Side-chain replacements in a minibinder against an ADF-H domain protein

The target was an ADF-H domain-containing protein from Tubulinosematidae.

Target sequence: MSQGAAGFPQCKAITDQVRIRKKFYFIFTIDPVNPLTYVAMKIRENDIQKKARDIIDKEDAVKVFLEMKNQIKKEQGCFIVYDFPFYSEDRFLGNVLCLFSYIPENVSVLSKVAFSRASLDLPDQLGVAKHIQFHSVKDLDYSEIHKCISSLKRN

Starting binder sequence: DERRRRRERLRELAERFEEAGGGNLSPEERREAIERLRELIDLFRDLPFTREEADTMLEIAQALYRSQ

In silico complex, binder last:
């Protein structure tokens, strides 16, 4: 079910809202037959942080992440813009704007190619800091992403 | 090495597709082309395609889809 934006300019605008933490995450897809057609699937308002500098605690961050995973339809490719908070122990260290690209294994060849092609351009087009491609919902794991992001920031 | 093997497979597929007239494949040829694309994508799914490779695959895939 579409909730809103059509076309890339709207996807970019909503991505900017995720970057400033007005939204927690944004899920959209494309039409494999006409892959310049973008369809919003979910726009998650930030109803926890009142101001951009407010800190989301780790427990809430994990809950929002699990909520996002429950929105993924197993047989439909999608892209998820997610401003990922990371921690050392329980101390908040910052956010990394991520793009998660879901390319399911059990879809048509046209779909796999279309989503793969879009994923090549989207990170730069949206201005995200980290891009992760996955093929099964179980592979999108909070702890593994956190570990990956933490290794990027260590240096 | 894996990138070379993938490029070679894609080139072979593109050549066969062009020799068959682009979209005038028999049902069996179409099924074979779809399966070869699927194998190429699945075998190399962790090795990013270049834009040129992905554009070629998309063009072929869209033509196969429309020819059904």

Every structure and binding outcome described here came from computation rather than experiment.

The first variant combined D55->I and A61->L, and was predicted to be strongly detrimental to binding. In the binder's third helix, D55 had formed a salt bridge with the target's R117, while A61 lay against the target's L110. The variant could not be placed reliably, so lost charge pairing and crowding were both only possible explanations.

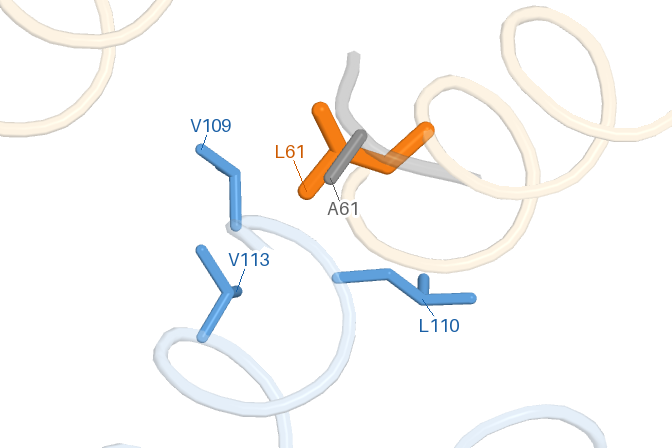
A61->L beside target V109, L110 and V113, with the old side chain gray, the new one orange and target residues blue. Only one of the repeated predictions is pictured each time, with dashes for its possible hydrogen bonds; the description keeps to bonds found in a majority of the models.

The L37->V and R45->N variant lost predicted affinity. Valine preserved the second helix's contact with target V109, but asparagine gave up the salt bridge from the binder's loop to target E105 and only grazed H135. Nearby contacts also shifted, though the missing charge seemed the likelier cost.

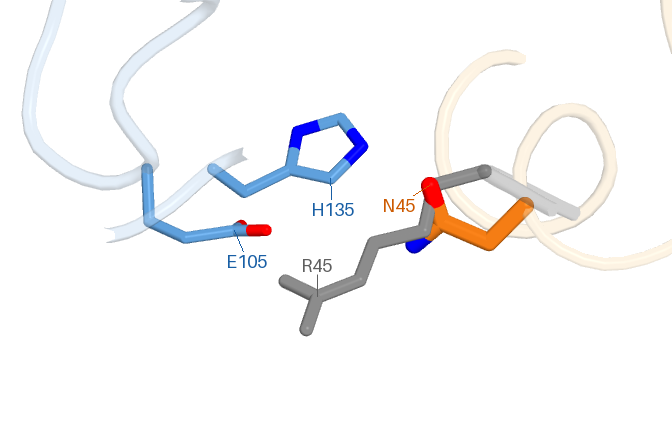
R45->N with target E105 and H135.

Computed affinity following R38->L and A61->Y turned out far lower. Binder R38 had rested on target V109, close to the like charge of K112. No dependable complex emerged; any relief from repulsion may have been outweighed by forcing a ring into alanine's space.

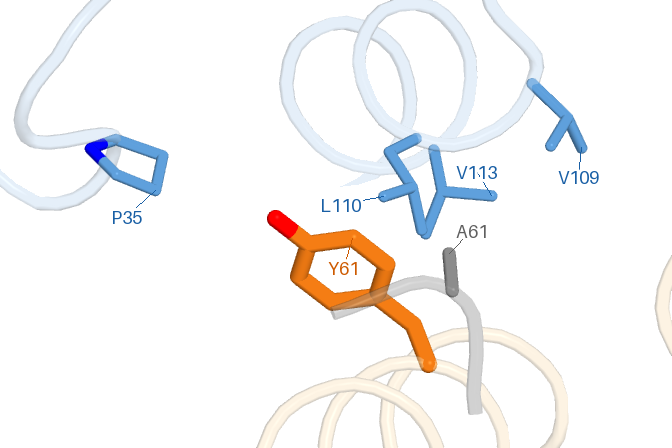
A61->Y with target P35, V109, L110 and V113.

Together, L37->Y and Q62->K were classed as strongly affinity-reducing in the prediction. The binder's L37 had touched target V109, and its Q62 had hydrogen-bonded to the backbone of target V33. Either added bulk or a disrupted hydrogen bond could have mattered, but the new arrangement was too uncertain to tell.

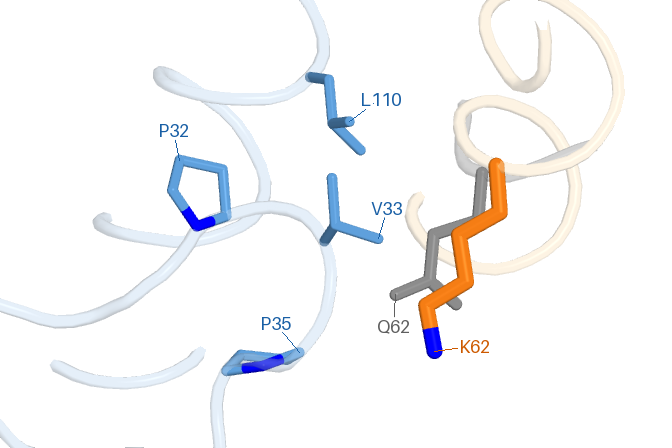
Q62->K with target P32, V33, P35 and L110.

It seemed from the modelling that D55->E with A61->I was highly unfavorable, and the binder found no convincing position. Glutamate kept the charge that had paired with target R117, so suspicion fell on isoleucine, another large side chain facing target L110.

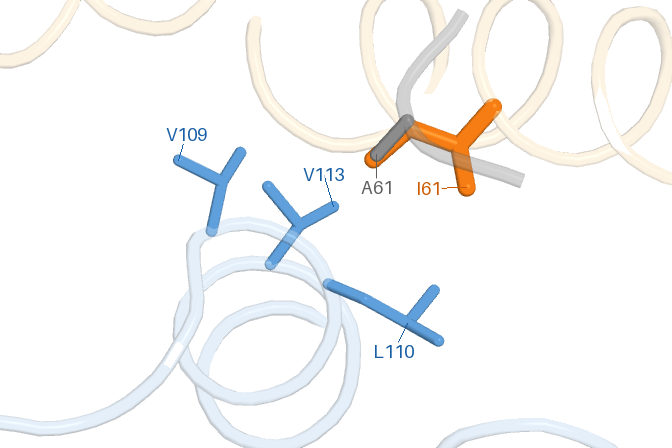
A61->I with target V109, L110 and V113.

Relative to the parent sequence, L58->A with Q62->M was expected to harm binding severely. Binder L58 had covered target V113 and A114, which alanine would struggle to reach, and methionine could not reproduce glutamine's hydrogen bond to target V33. Without a trustworthy complex, the two effects could not be separated.

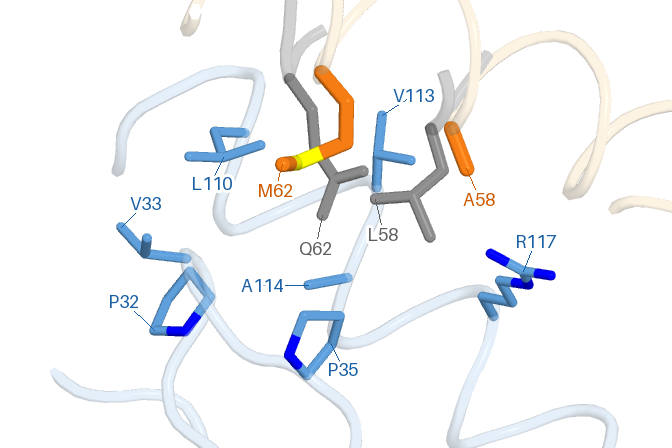
L58->A and Q62->M with target P32, V33, P35, L110, V113, A114 and R117.

The R45->H and A54->D variant lost much of its predicted affinity and had no well-defined placement. Histidine was probably a poor substitute in the salt bridge to target E105. Binder A54 had sat against target R117, where aspartate offered a complementary charge but perhaps too little tolerance of burial.

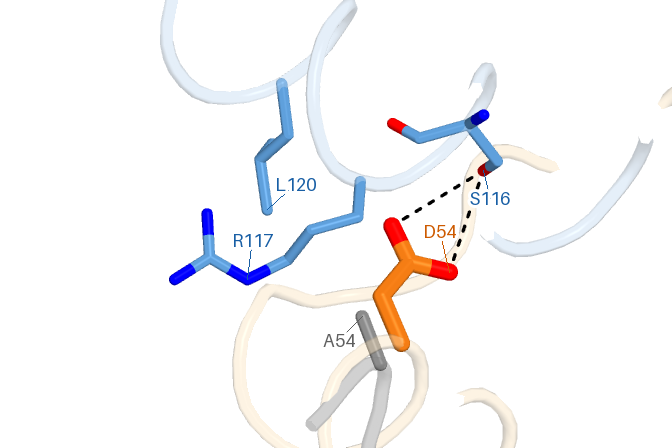
A54->D with target S116, R117 and L120.

Modelled affinity after L37->R and R45->S was again far lower. The first replacement put a charge where leucine had met the hydrophobic target V109, and the second removed the partner of target E105. Both were plausible liabilities, though the binding geometry remained unresolved.

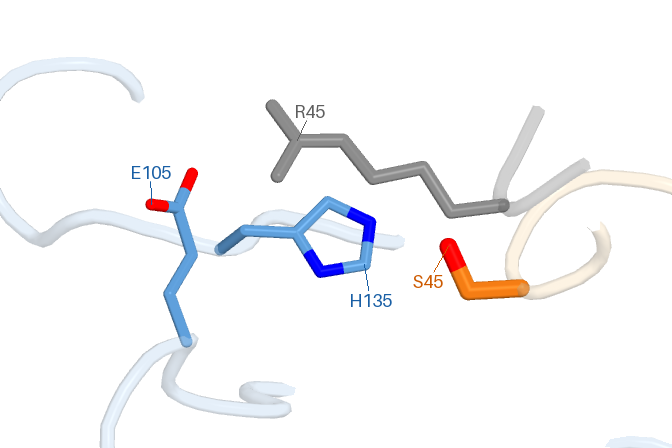
R45->S with target E105 and H135, the variant superimposed on the earlier design's pose.

The pair R36->A and R51->H was predicted to be affinity-enhancing. Binder position 36 made no consistent target contact with either residue. R51, in the third helix, had formed a salt bridge with target D121 but sat near the positive R117. Histidine hydrogen-bonded to D121 and lay against L120, suggesting that it kept a polar anchor while easing repulsion, although R36->A may also have contributed. Both replacements entered the parent sequence.

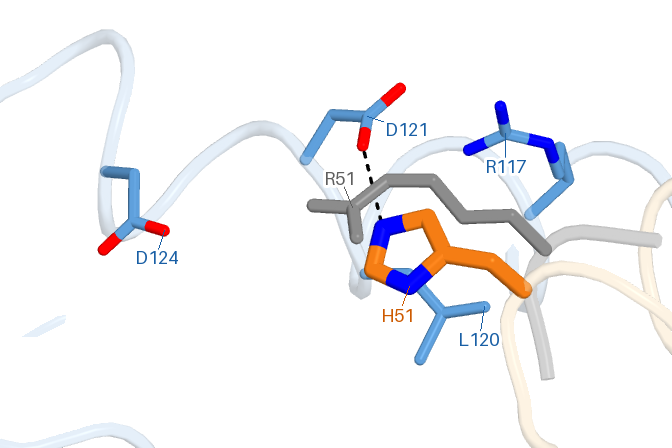
R51->H with target R117, L120, D121 and D124.

In this new parent sequence, R38->L with Y65->M appeared very unfavorable to predicted binding. Leucine still touched target V109. Near the end of the third helix, binder Y65 had spanned target V33 and L110, whereas methionine reached only L110. The salt bridge from binder D42 to target K112 also disappeared, so the damage may have extended beyond the replaced residues.

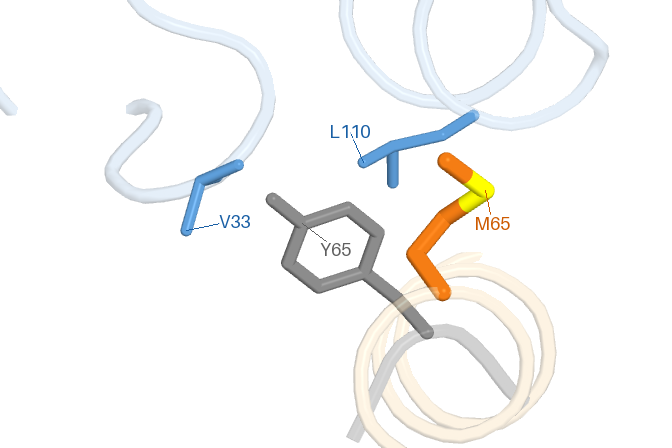
Y65->M with target V33 and L110.

Introducing L58->R and Y65->E was computed to be highly detrimental, leaving no credible complex. Binder L58 had contacted target V113, A114 and R117, and Y65 had covered V33 and L110. Charges probably suited these largely nonpolar surfaces poorly, especially an arginine so near target R117.

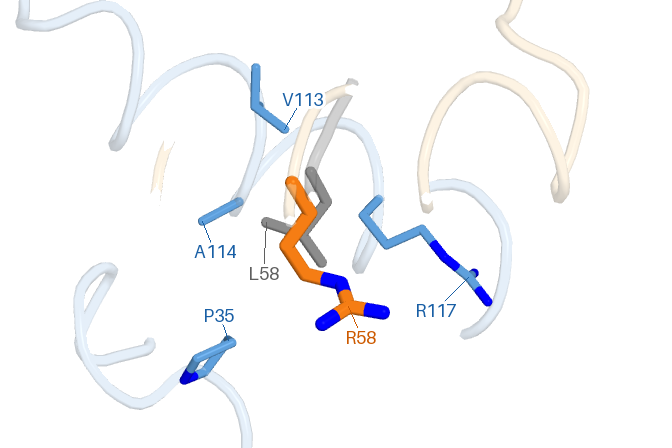
L58->R with target P35, V113, A114 and R117.

The L37->N and A61->S variant suffered a large loss of predicted affinity. The new residues still touched target V109 and L110, respectively, but binder D42 lost its salt bridge to target K112. Polar groups against a hydrophobic patch likely paid for shedding water without gaining good hydrogen-bond partners.

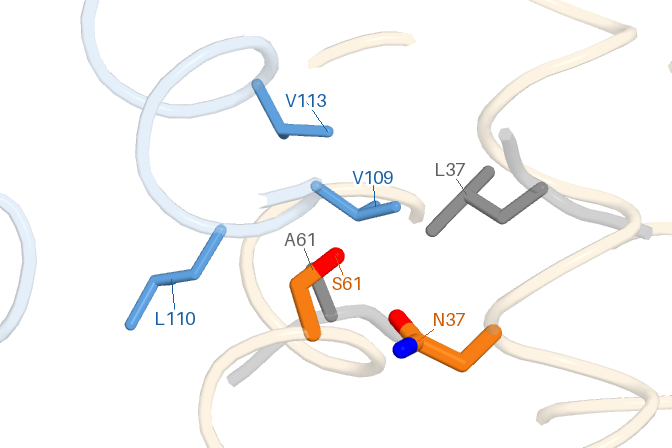
A61->S and L37->N with target V109, L110 and V113.

Predicted affinity following D1->S and Y65->H turned out higher. The binder's first residue had no lasting target contact before or after, and histidine touched target V33 and L110 just as tyrosine had. The smaller ring may have fitted more comfortably, but the contacts did not explain the gain. Both replacements were carried into the parent sequence.

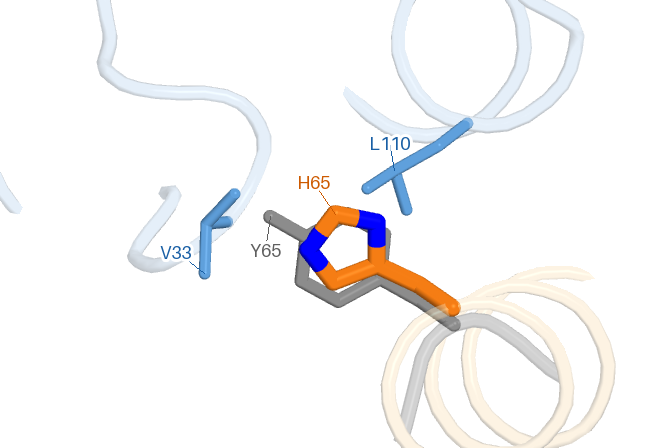
Y65->H with target V33 and L110.

The prediction for I41->A with T50->N was affinity-reducing. Binder I41, in the second helix, had touched target K112 and V113; alanine kept only K112. Loop position 50 skimmed target L120 either way. Binder F44 gained contacts with target S116 and L120, but H51 lost L120, L58 lost R117, and D42 approached the like charge of target E105. Shrinking residue 41 may have unsettled the whole interface.

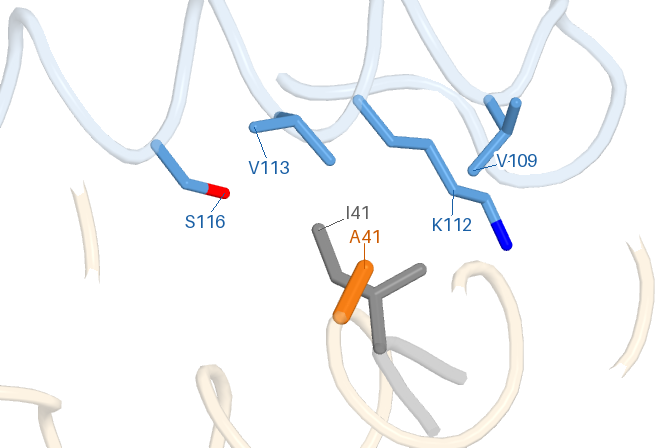
I41->A with target V109, K112, V113 and S116.

Placed in the parent sequence, D42->N with F49->L seemed unfavorable to computed binding. Asparagine traded the salt bridge with target K112 for a glancing contact, while loop position 49 remained marginal, brushing target L120 and now S116. Losing the charge was the more likely cause.

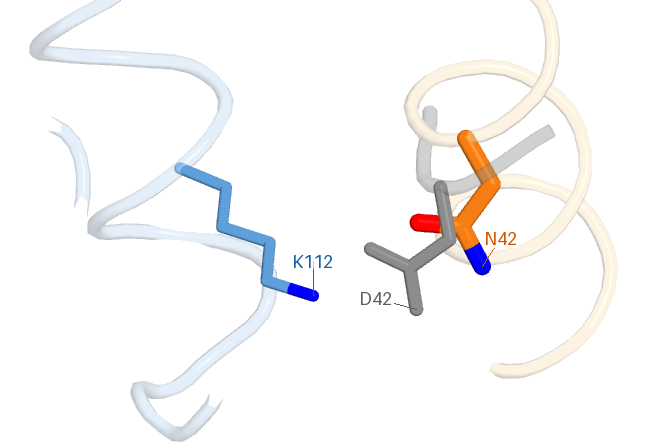
D42->N with target K112.

The combination of E2->A and A54->G was predicted to be roughly neutral. Binder position 2 formed no persistent target contact. Glycine nearly lost alanine's contact with target R117, but binder F49 settled against target S116 and L120, perhaps compensating. The parent sequence was retained.

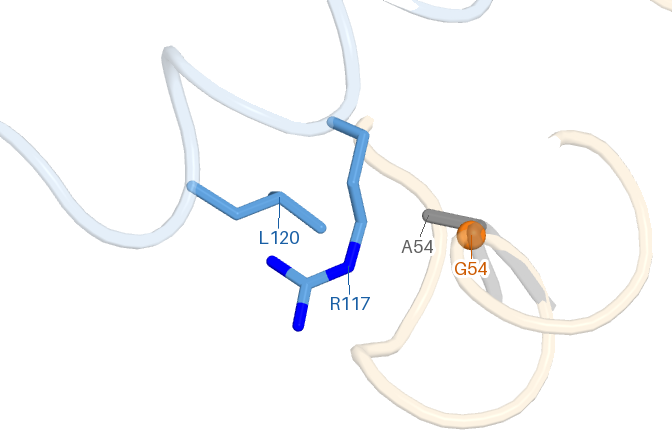
A54->G with target R117 and L120.

The R45->A and D55->S variant lost predicted affinity heavily. Binder R45 had lain against target E105 and H135, with a salt bridge to E105 and a backbone hydrogen bond to Q133; alanine kept none of these. Serine offered target R117 a hydrogen bond in place of a salt bridge. Removing two charge pairs together probably explained the size of the drop.

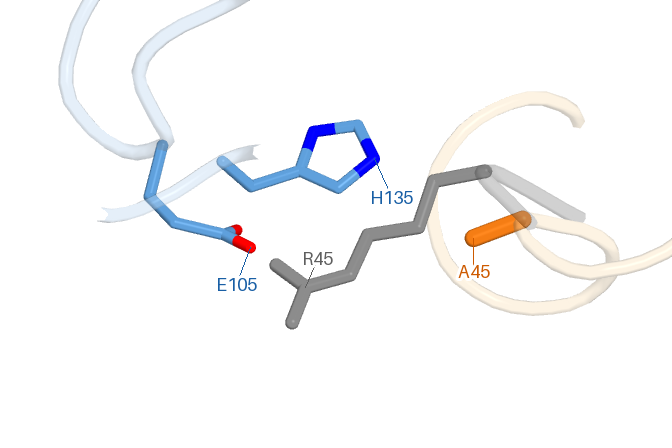
R45->A with target E105 and H135.

Computed affinity after R45->Y and H65->Y came out lower. Tyrosine 45 touched target H135 but lost E105 and Q133. The restored tyrosine 65 contacted target S108 and L110 and hydrogen-bonded to the V109 backbone, while leaving V33. Those new contacts apparently did not make up for the lost ones.

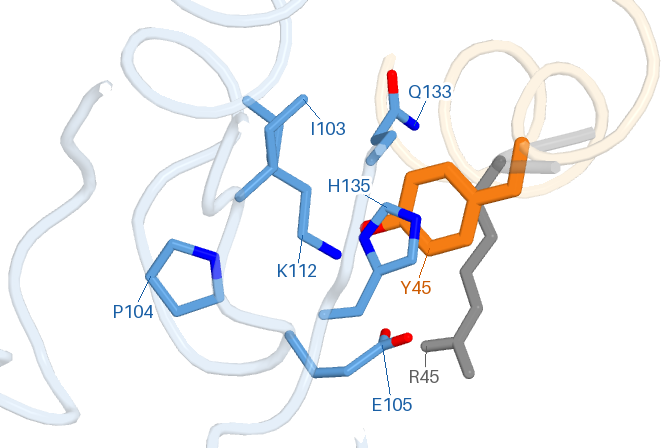
R45->Y with target I103, P104, E105, K112, Q133 and H135.

The best design overall carried D1->S, R36->A, R51->H and Y65->H. It was predicted to bind better than the start, with a confidently modelled interface.

Final binder sequence: SERRRRRERLRELAERFEEAGGGNLSPEERREAIEALRELIDLFRDLPFTHEEADTMLEIAQALHRSQ

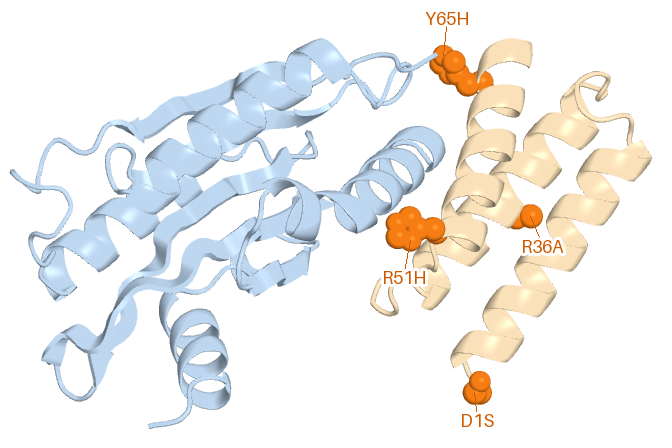
The final complex, with the target pale blue, the binder pale orange and side chains differing from the start as orange spheres.

The predictions favored a hydrophobic center ringed by matched charges, although paired replacements left each position's role an inference. Binder L37, I41, M57, L58 and A61 covered the target helix at V109, L110, V113 and A114, with substantial nonpolar side chains preferred at 37, 41 and 58, and alanine at 61. Around them, the favored pairs were binder D42 with target K112, R45 with E105, and D55 with R117. Histidine suited binder position 51, against target L120 and D121, and position 65, against V33 and L110, while position 54 tolerated alanine or glycine. The predictions argued against enlarging residue 61, putting polar or charged groups in the hydrophobic center, and giving up any of the three salt bridges.